# Mutations in a minibinder against a PaaI family thioesterase

A tyrosine on a helix near the target's N-terminus marks the binding site, meeting side chains from two helices of the binder. The target is a PaaI family thioesterase from Burkholderiales, and the binder is a helical protein of 92 residues. All structures and all shifts in binding described here are computed, and none has been checked by experiment.

Target sequence: MTPITPTTAAPASDTPLNRYLPPGPMLDTLGGAQVLSIDPEAGVVRVAFTARPEFCHTNGTIVQGGFVTAWLDFAMAFATMNRTGGASNVATLEIKVSFFERVGPGQVVVEGRVRRLGKRVAFLEASLFTEGDRLAATATSTAMLVPLQPPAAPA

Starting binder: SDLSKSDLKELLKLIKSQIKVTEKRVKDAEDDGDEEEAKRLKRLLEPLKGYREQLEKAIAIKINPALAEKLIVDMPAVERFMAYIDSGAANN

This is the structural model for those sequences.
Amino acid sequence: MTPITPTTAAPASDTPLNRYLPPGPMLDTLGGAQVLSIDPEAGVVRVAFTARPEFCHTNGTIVQGGFVTAWLDFAMAFATMNRTGGASNVATLEIKVSFFERVGPGQVVVEGRVRRLGKRVAFLEASLFTEGDRLAATATSTAMLVPLQPPAAPA
Amino acid sequence: SDLSKSDLKELLKLIKSQIKVTEKRVKDAEDDGDEEEAKRLKRLLEPLKGYREQLEKAIAIKINPALAEKLIVDMPAVERFMAYIDSGAANN
């Protein structure tokens, strides 16, 4: 796979793509999310999170692995929701995370990708990058696709 | 919260991509003989195409503001639909 060169600077807060991810208590608790890109046809998304010191152990310096896992899982689900156009919800069945480097406070960029989309099951992957485009963790996941009833069209 | 013309075009590109993906999935379901899945996916195309039209109207008004007297735009409905599409990821 060709490496992607993620931005090392914080994304602009006014990007219109953030409207596709409205704020809510869960994402606020995870440090907020800023959408960097959405490619439904490729099934790929990129999302930035802010790792706050209260997510960290070791005197606020090392992000607890559960937050890293939550960020990776979110990106995979977000990719799937966009790849299916809201036709299916995502219920994670299994997630495996490989931790390569410690993550500190600051911005992280997570790329979520649909590797394979079946009728009822999706196979997903994600990569988490820290400052300097360093790959700090990856995940794979298997998720169930739960069909949804789309909302009514605007008048 | 007022979106620029270039912001609206970026959103329109995304909506068009969502339509293309959904049309392909409808075709695949039809080719597989899965009428229930095809019907379900077709129900999504109507709102997506409606939101495309709202974005197109909003862009037209940015180009020619006089059109605001003739075009009715419901951007909150587009924003609610896009939030609905992603709601599962936020709740997962």
């Amino acid at each position: 796979m060709t490496p992607i060169t993620p931005t090392t600077a914080a994304p602009a807060s006014d990007t219109p793509l953030n409207r596709y991810l409205p704020p809510g208590p869960m994402l606020d608790t995870l440090g907020g999310a800023q959408v960097l890109s959405i490619d439904p046809e490729a099934g790929v998304v990129r999302v930035a999170f802010t790792a706050r010191p209260e997510f960290c152990h070791t005197n606020g310096t090392i992000v607890q692995g559960g937050f890293v896992t939550a960020w990776l899982d979110f990106a995979m689900a977000f990719a799937t929701m966009n790849r299916t156009g809201g036709a299916s919800n995502v219920a994670t069945l299994e997630i495996k995370v490989s931790f390569f480097e410690r993550v500190g406070p600051g911005q992280v960029v997570v790329e979520g990708r649909v590797r394979r989309l079946g009728k009822r099951v999706a196979f997903l992957e994600a990569s988490l990058f820290t400052e300097g485009d360093r790959l700090a963790a990856t995940a794979t996941s298997t998720a169930m696709l739960v069909p949804l009833q789309p909302p009514a069209a605007p008048a | 919260s007022d979106l620029s013309k270039s912001d609206l075009k970026e959103l329109l590109k995304l909506i068009k991509s969502q339509i293309k993906v959904t049309e392909k999935r409808v075709k695949d379901a039809e080719d597989d003989g899965d009428e229930e899945e095809a019907k379900r996916l077709k129900r999504l195309l109507e709102p997506l195409k409606g939101y495309r039209e709202q974005l197109e109207k909003a862009i037209a008004i940015k180009i020619n503001p006089a059109l605001a007297e003739k075009l009715i735009v419901d951007m909150p409905a587009v924003e609610r639909f896009m939030a609905y599409i992603d709601s599962g990821a936020a709740n997962n």

Each mutant is built on, and compared with, the best design so far, called the baseline. Mutations always refer to the binder.

## Around Y20 and the G85 loop of the target

L11S alters a helix 1 leucine that rests against target P16 and Y20. The mutant comes out behind in the prediction and has no reliable docked position. Serine is small and polar, and probably leaves these two rings poorly covered.

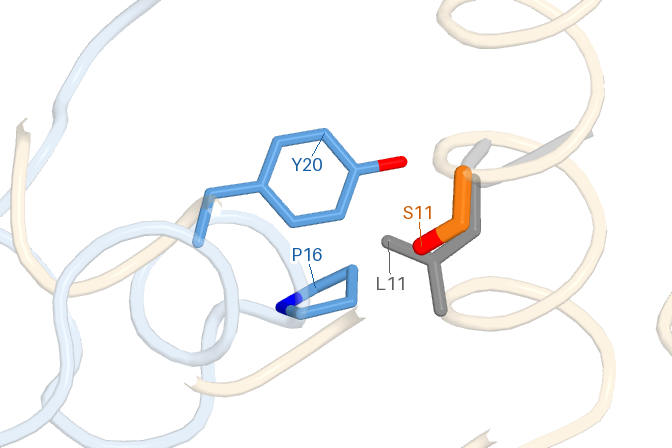
L11S overlaid on the earlier pose near target P16 and Y20, with the old side chain gray, the new one orange and target residues blue. Throughout, dashed lines are the polar contacts of just the one model drawn; some don't hold up in repeat predictions, and the text doesn't count them.

I85D replaces a helix 4 isoleucine lying against target G86. This mutant also comes out behind in the prediction, with its placement uncertain. A carboxylate pressed against a glycine loop would likely lose water without gaining a charged partner.

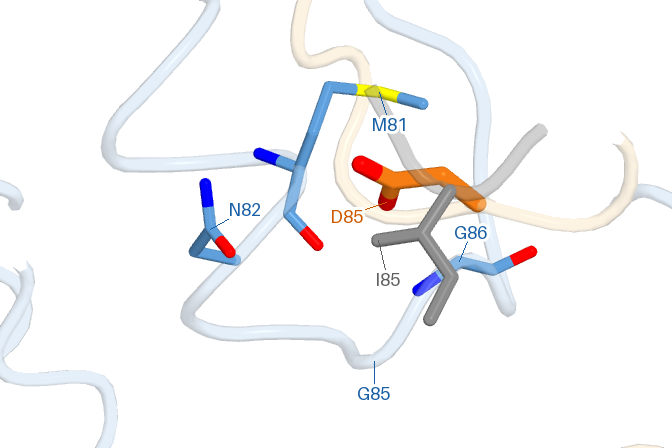
I85D overlaid on the earlier pose beside target M81, N82, G85 and G86.

L44E+Y84F changes L44 of helix 2, which contacts target A87 and P150, and Y84 of helix 4, which contacts target L148 and P151 and hydrogen-bonds to the Q149 backbone. In the prediction the pair comes out behind, and no dependable complex emerges. Either the added charge or the missing hydroxyl could be responsible.

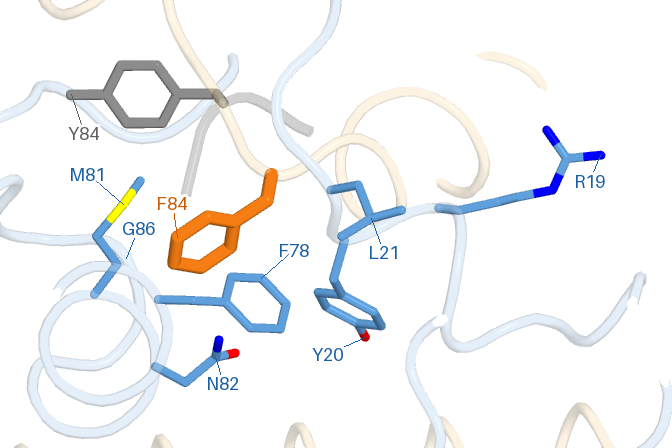
The Y84F mutation, shown with target R19, Y20, L21, F78, M81, N82 and G86.

L48Q+S87G changes positions in helices 2 and 4 that have no persistent contact with the target. The mutant comes out ahead in the prediction and becomes the baseline. Q48 hydrogen-bonds to the backbone of target G85, while G87 grazes target P22. Binder L14, E79 and Y84 gain contacts with target L17, Y20 and M81, respectively, and E79 loses its salt bridge to target R19. An amide suits exposed loop backbone, and glycine may make room, but neither mutation is tested alone.

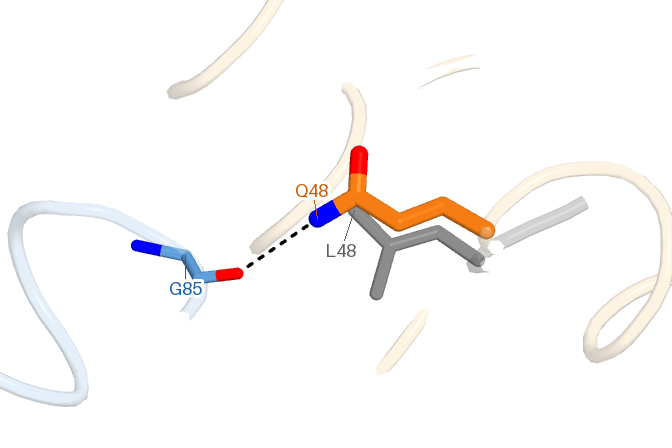
L48Q shown with target G85.

I85V shortens the isoleucine, which in this baseline brushes target F78, M81, N82, G85 and G86. It comes out level in the prediction and is not kept. Valine keeps these light contacts except F78, and binder Y84 loses target M81. Together with the aspartate result, this suggests that nonpolar character matters more here than exact size.

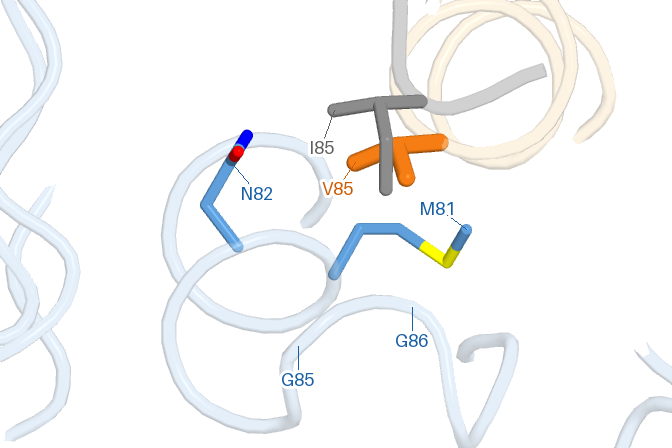
I85V beside target M81, N82, G85 and G86.

## The target's C-terminal tail and the rim of the site

D74I replaces a loop aspartate that only skims target P154 and A155. The mutant comes out far behind in the prediction, without a well-defined binding mode. Such faint contacts do not explain the drop; the aspartate may help shape the binder's own loop.

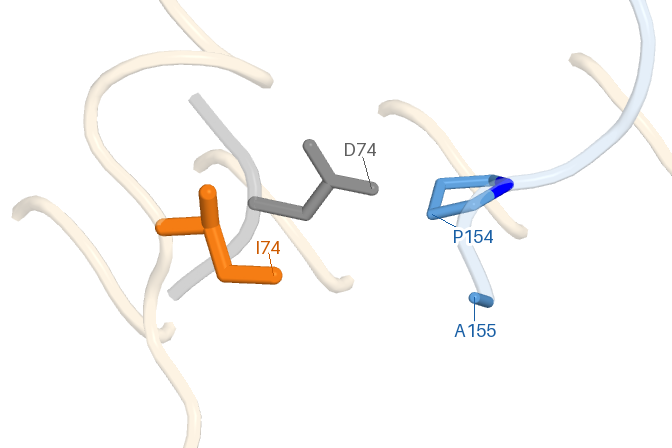
D74I overlaid on the earlier pose near target P154 and A155.

L44E, this time alone, replaces the leucine lying against target A87 and P150. It comes out far behind in the prediction and cannot be placed with confidence. Alanine and proline offer nothing to offset a buried charge, so this mutation may be enough to account for the earlier L44E+Y84F result.

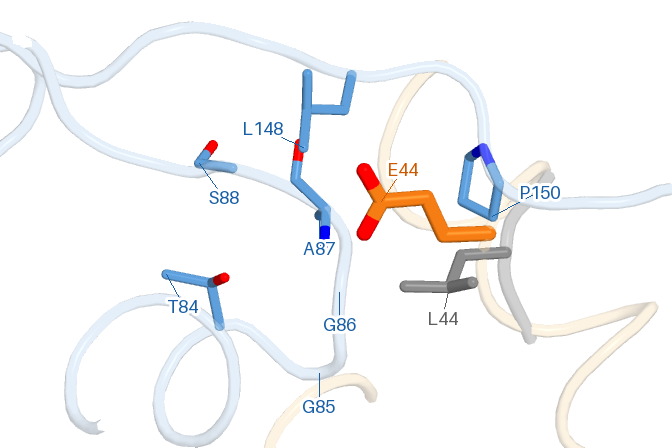
L44E overlaid on the earlier pose among target T84, G85, G86, A87, S88, L148 and P150.

E10M changes a helix 1 glutamate that hydrogen-bonds to target T15 and leans on P16. The prediction has it coming out far behind, with no trustworthy pose. Methionine could cover a proline but is a poor hydrogen-bond partner, which suggests that the polar contact is the important one.

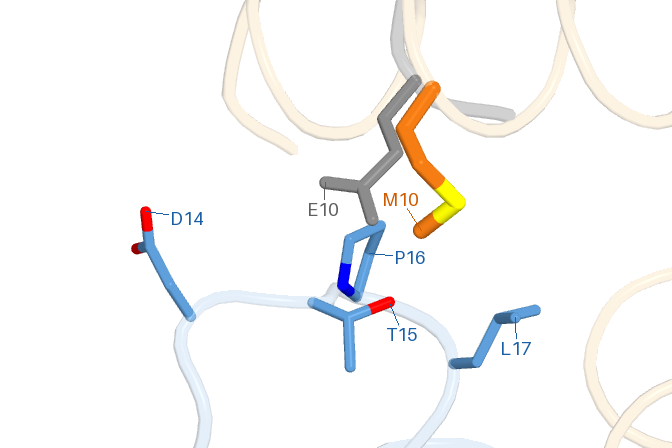
E10M overlaid on the earlier pose near target D14, T15, P16 and L17.

K20Y replaces a helix 1 lysine that lies along target E41 and forms a salt bridge with it. This mutant, too, comes out far behind in the prediction, and its docking is unresolved. Loss of the charge pair is the likely cause, perhaps compounded by the bulk of the ring.

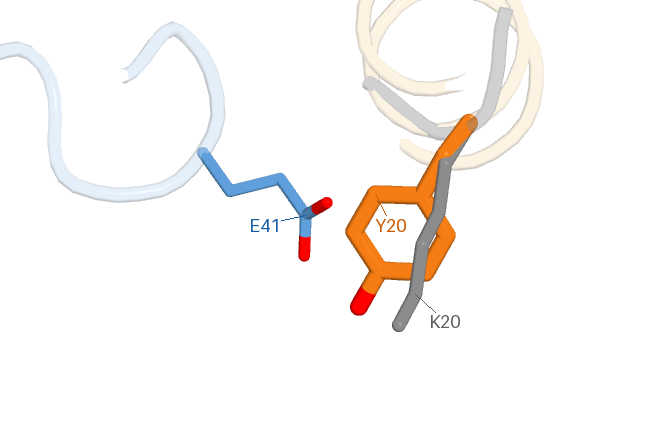
K20Y overlaid on the earlier pose next to target E41.

Y84A+A89K alters two helix 4 residues. Y84 contacts target M81, G86, L148, P150 and P151 and hydrogen-bonds to the G86 backbone, while A89 sits against target F74, A77 and F78. The mutant comes out about even in the prediction, so the baseline stands. A84 makes no lasting contact, and K89 only brushes target N89. In helix 1, E10 picks up target L17, and L14 trades L17 for Y20; binder E79 loses target Y20. The contacts do not readily explain why so much lost packing costs so little, and the two mutations could mask each other.

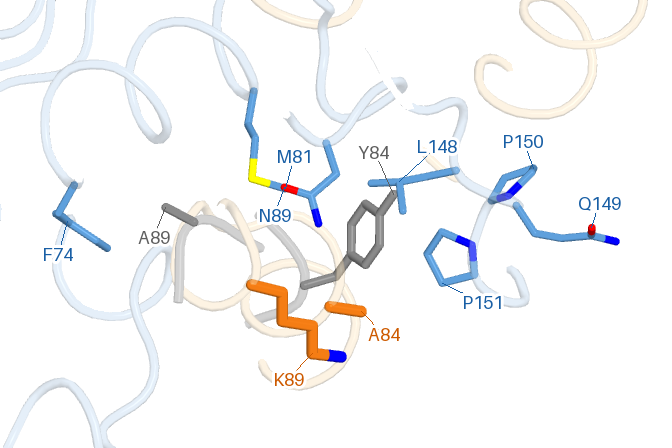
Y84A+A89K with target F74, M81, N89, L148, Q149, P150 and P151.

P47A replaces a helix 2 proline that touches target A153. It comes out level in the prediction and is set aside. Alanine keeps that contact, so a small nonpolar group appears sufficient. Binder R40 gains contacts with target L148 and P150, while binder Y84 and A89 give up some packing.

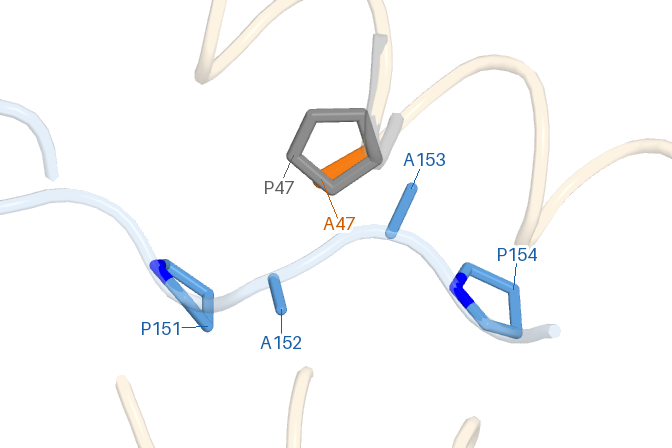
P47A beside target P151, A152, A153 and P154.

## From the target's P40 loop across the F78 helix to the tail

S17Q lengthens a helix 1 serine that sits against target P40 and hydrogen-bonds to E41. The mutant comes out far behind in the prediction and lacks a credible docked position. Glutamine can also form hydrogen bonds, so the likelier problem is too little room for it.

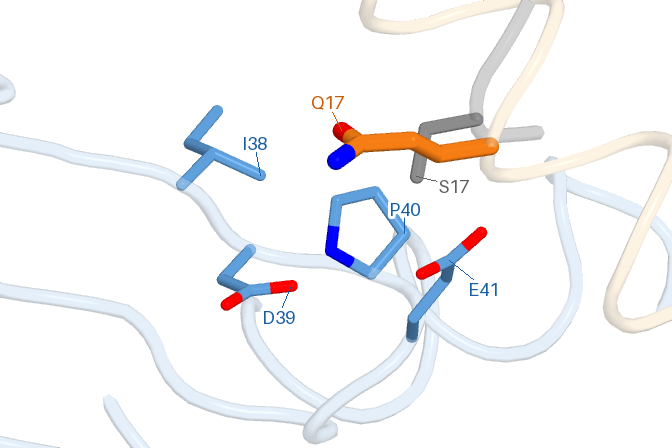
S17Q near target I38, D39, P40 and E41.

R40I changes a helix 2 arginine that hydrogen-bonds to the backbone of target A87 and rests on P147. In the prediction it comes out behind. I40 has no sustained contact with the target, and binder L14, E79 and Y84 lose contacts, although D86 gains one with target P22. Isoleucine probably lacks the reach, as well as the hydrogen-bond donors, to engage this loop.

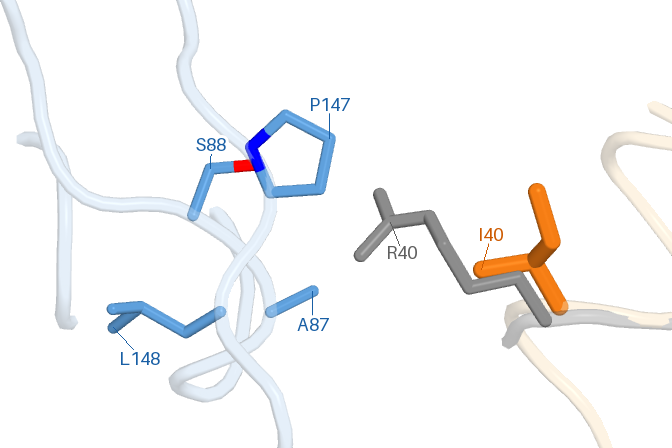
R40I with target A87, S88, P147 and L148.

D86F replaces a helix 4 aspartate lying against target Y20 and L21. The mutant comes out far ahead in the prediction and is adopted as the baseline. F86 keeps both contacts and extends to target L17, V35, I38 and F78, while binder L14 loses target L17 and binder Y84 loses target M81. These target side chains form a hydrophobic pocket, and the gain plausibly reflects both filling it and removing a charge from it.

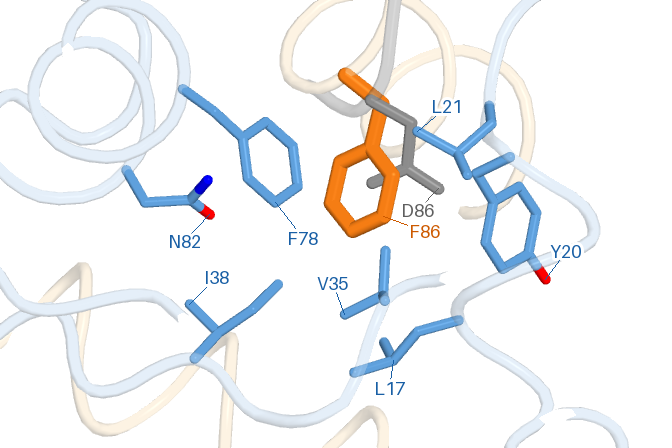
D86F among target L17, Y20, L21, V35, I38, F78 and N82.

R25Y changes a helix 1 arginine that lies across target T84 and L117. It comes out behind in the prediction. Y25 retains both contacts and adds a hydrogen bond to target R83, but elsewhere binder E79 loses a hydrogen bond to target Y20, and binder Y84 and A89 lose packing. The rigid ring may shift the binder enough to outweigh the local gain.

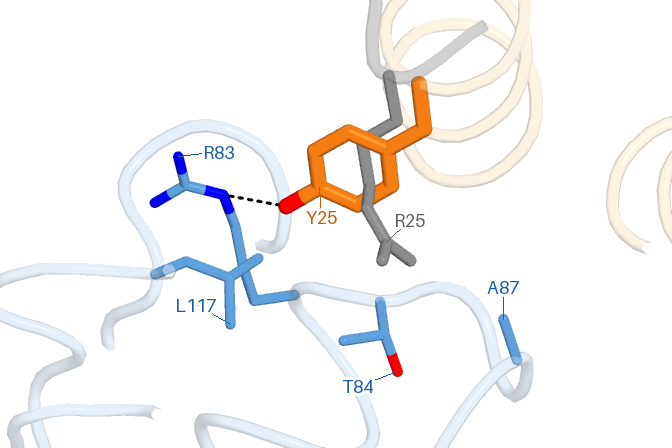
R25Y near target R83, T84, A87 and L117.

Y51D replaces a helix 2 tyrosine that covers target P154 and hydrogen-bonds to the A152 backbone. The prediction has it coming out even with the baseline, which is retained. D51 makes only a glancing contact with P154. This part of the tail may be mobile or exposed enough that the ring contributes little.

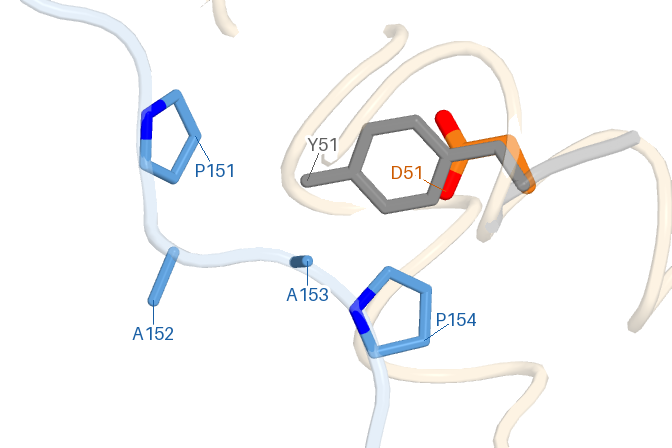
Y51D beside target P151, A152, A153 and P154.

Q18Y changes a helix 1 glutamine that touches target P40 and G85 and hydrogen-bonds to N82. The mutant comes out far ahead in the prediction and becomes the baseline. Y18 preserves these interactions and also packs against N82, while neighbouring binder S17 gains packing against target E41. Tyrosine likely suits the site because it adds a broad, flat surface while keeping a hydrogen-bonding group.

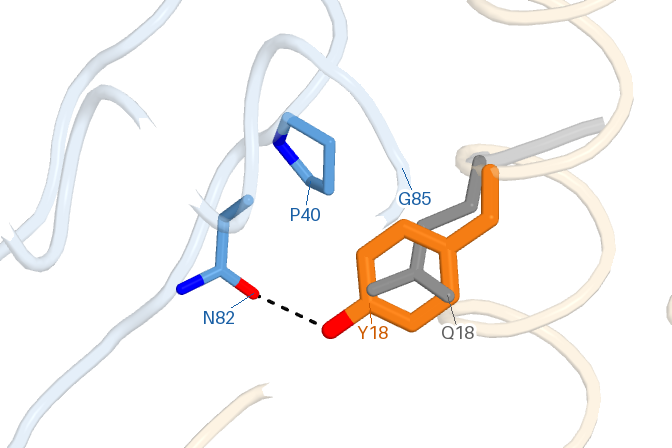
Q18Y with target P40, N82 and G85.

## The whole interface

The best design carries Q18Y+L48Q+D86F+S87G. It comes out far ahead of the starting binder in the prediction, and its interface is modelled with confidence.

Final binder: SDLSKSDLKELLKLIKSYIKVTEKRVKDAEDDGDEEEAKRLKRLLEPQKGYREQLEKAIAIKINPALAEKLIVDMPAVERFMAYIFGGAANN

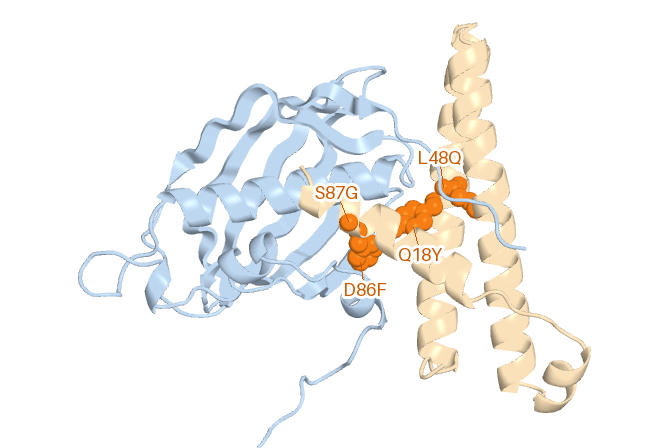
The final complex, with the target pale blue, the binder pale orange and side chains that differ from the start as orange spheres.

The predictions favor a phenylalanine at binder position 86, in the pocket lined by target L17, Y20, L21, V35, I38 and F78, and a tyrosine at position 18, against target P40, N82 and G85. They also favor nonpolar side chains at binder positions 11, 44 and 85, with valine an acceptable substitute at 85.

Around these, the predicted interface relies on polar residues of suitable length: binder E10 at target T15, the small S17 and positively charged K20 at target E41, and R40 at the target A87 backbone. Binder R25 and D74 are also best kept, while Q48 and G87 are supported only as a pair. Binder positions 47 and 51 tolerate the substitutions tried, as do 84 and 89 when changed together.

The predictions argue against acidic side chains at binder positions 44, 85 and 86, a small polar residue at 11, extra length at 17, and hydrophobic or aromatic replacements at 10, 20, 25, 40 and 74.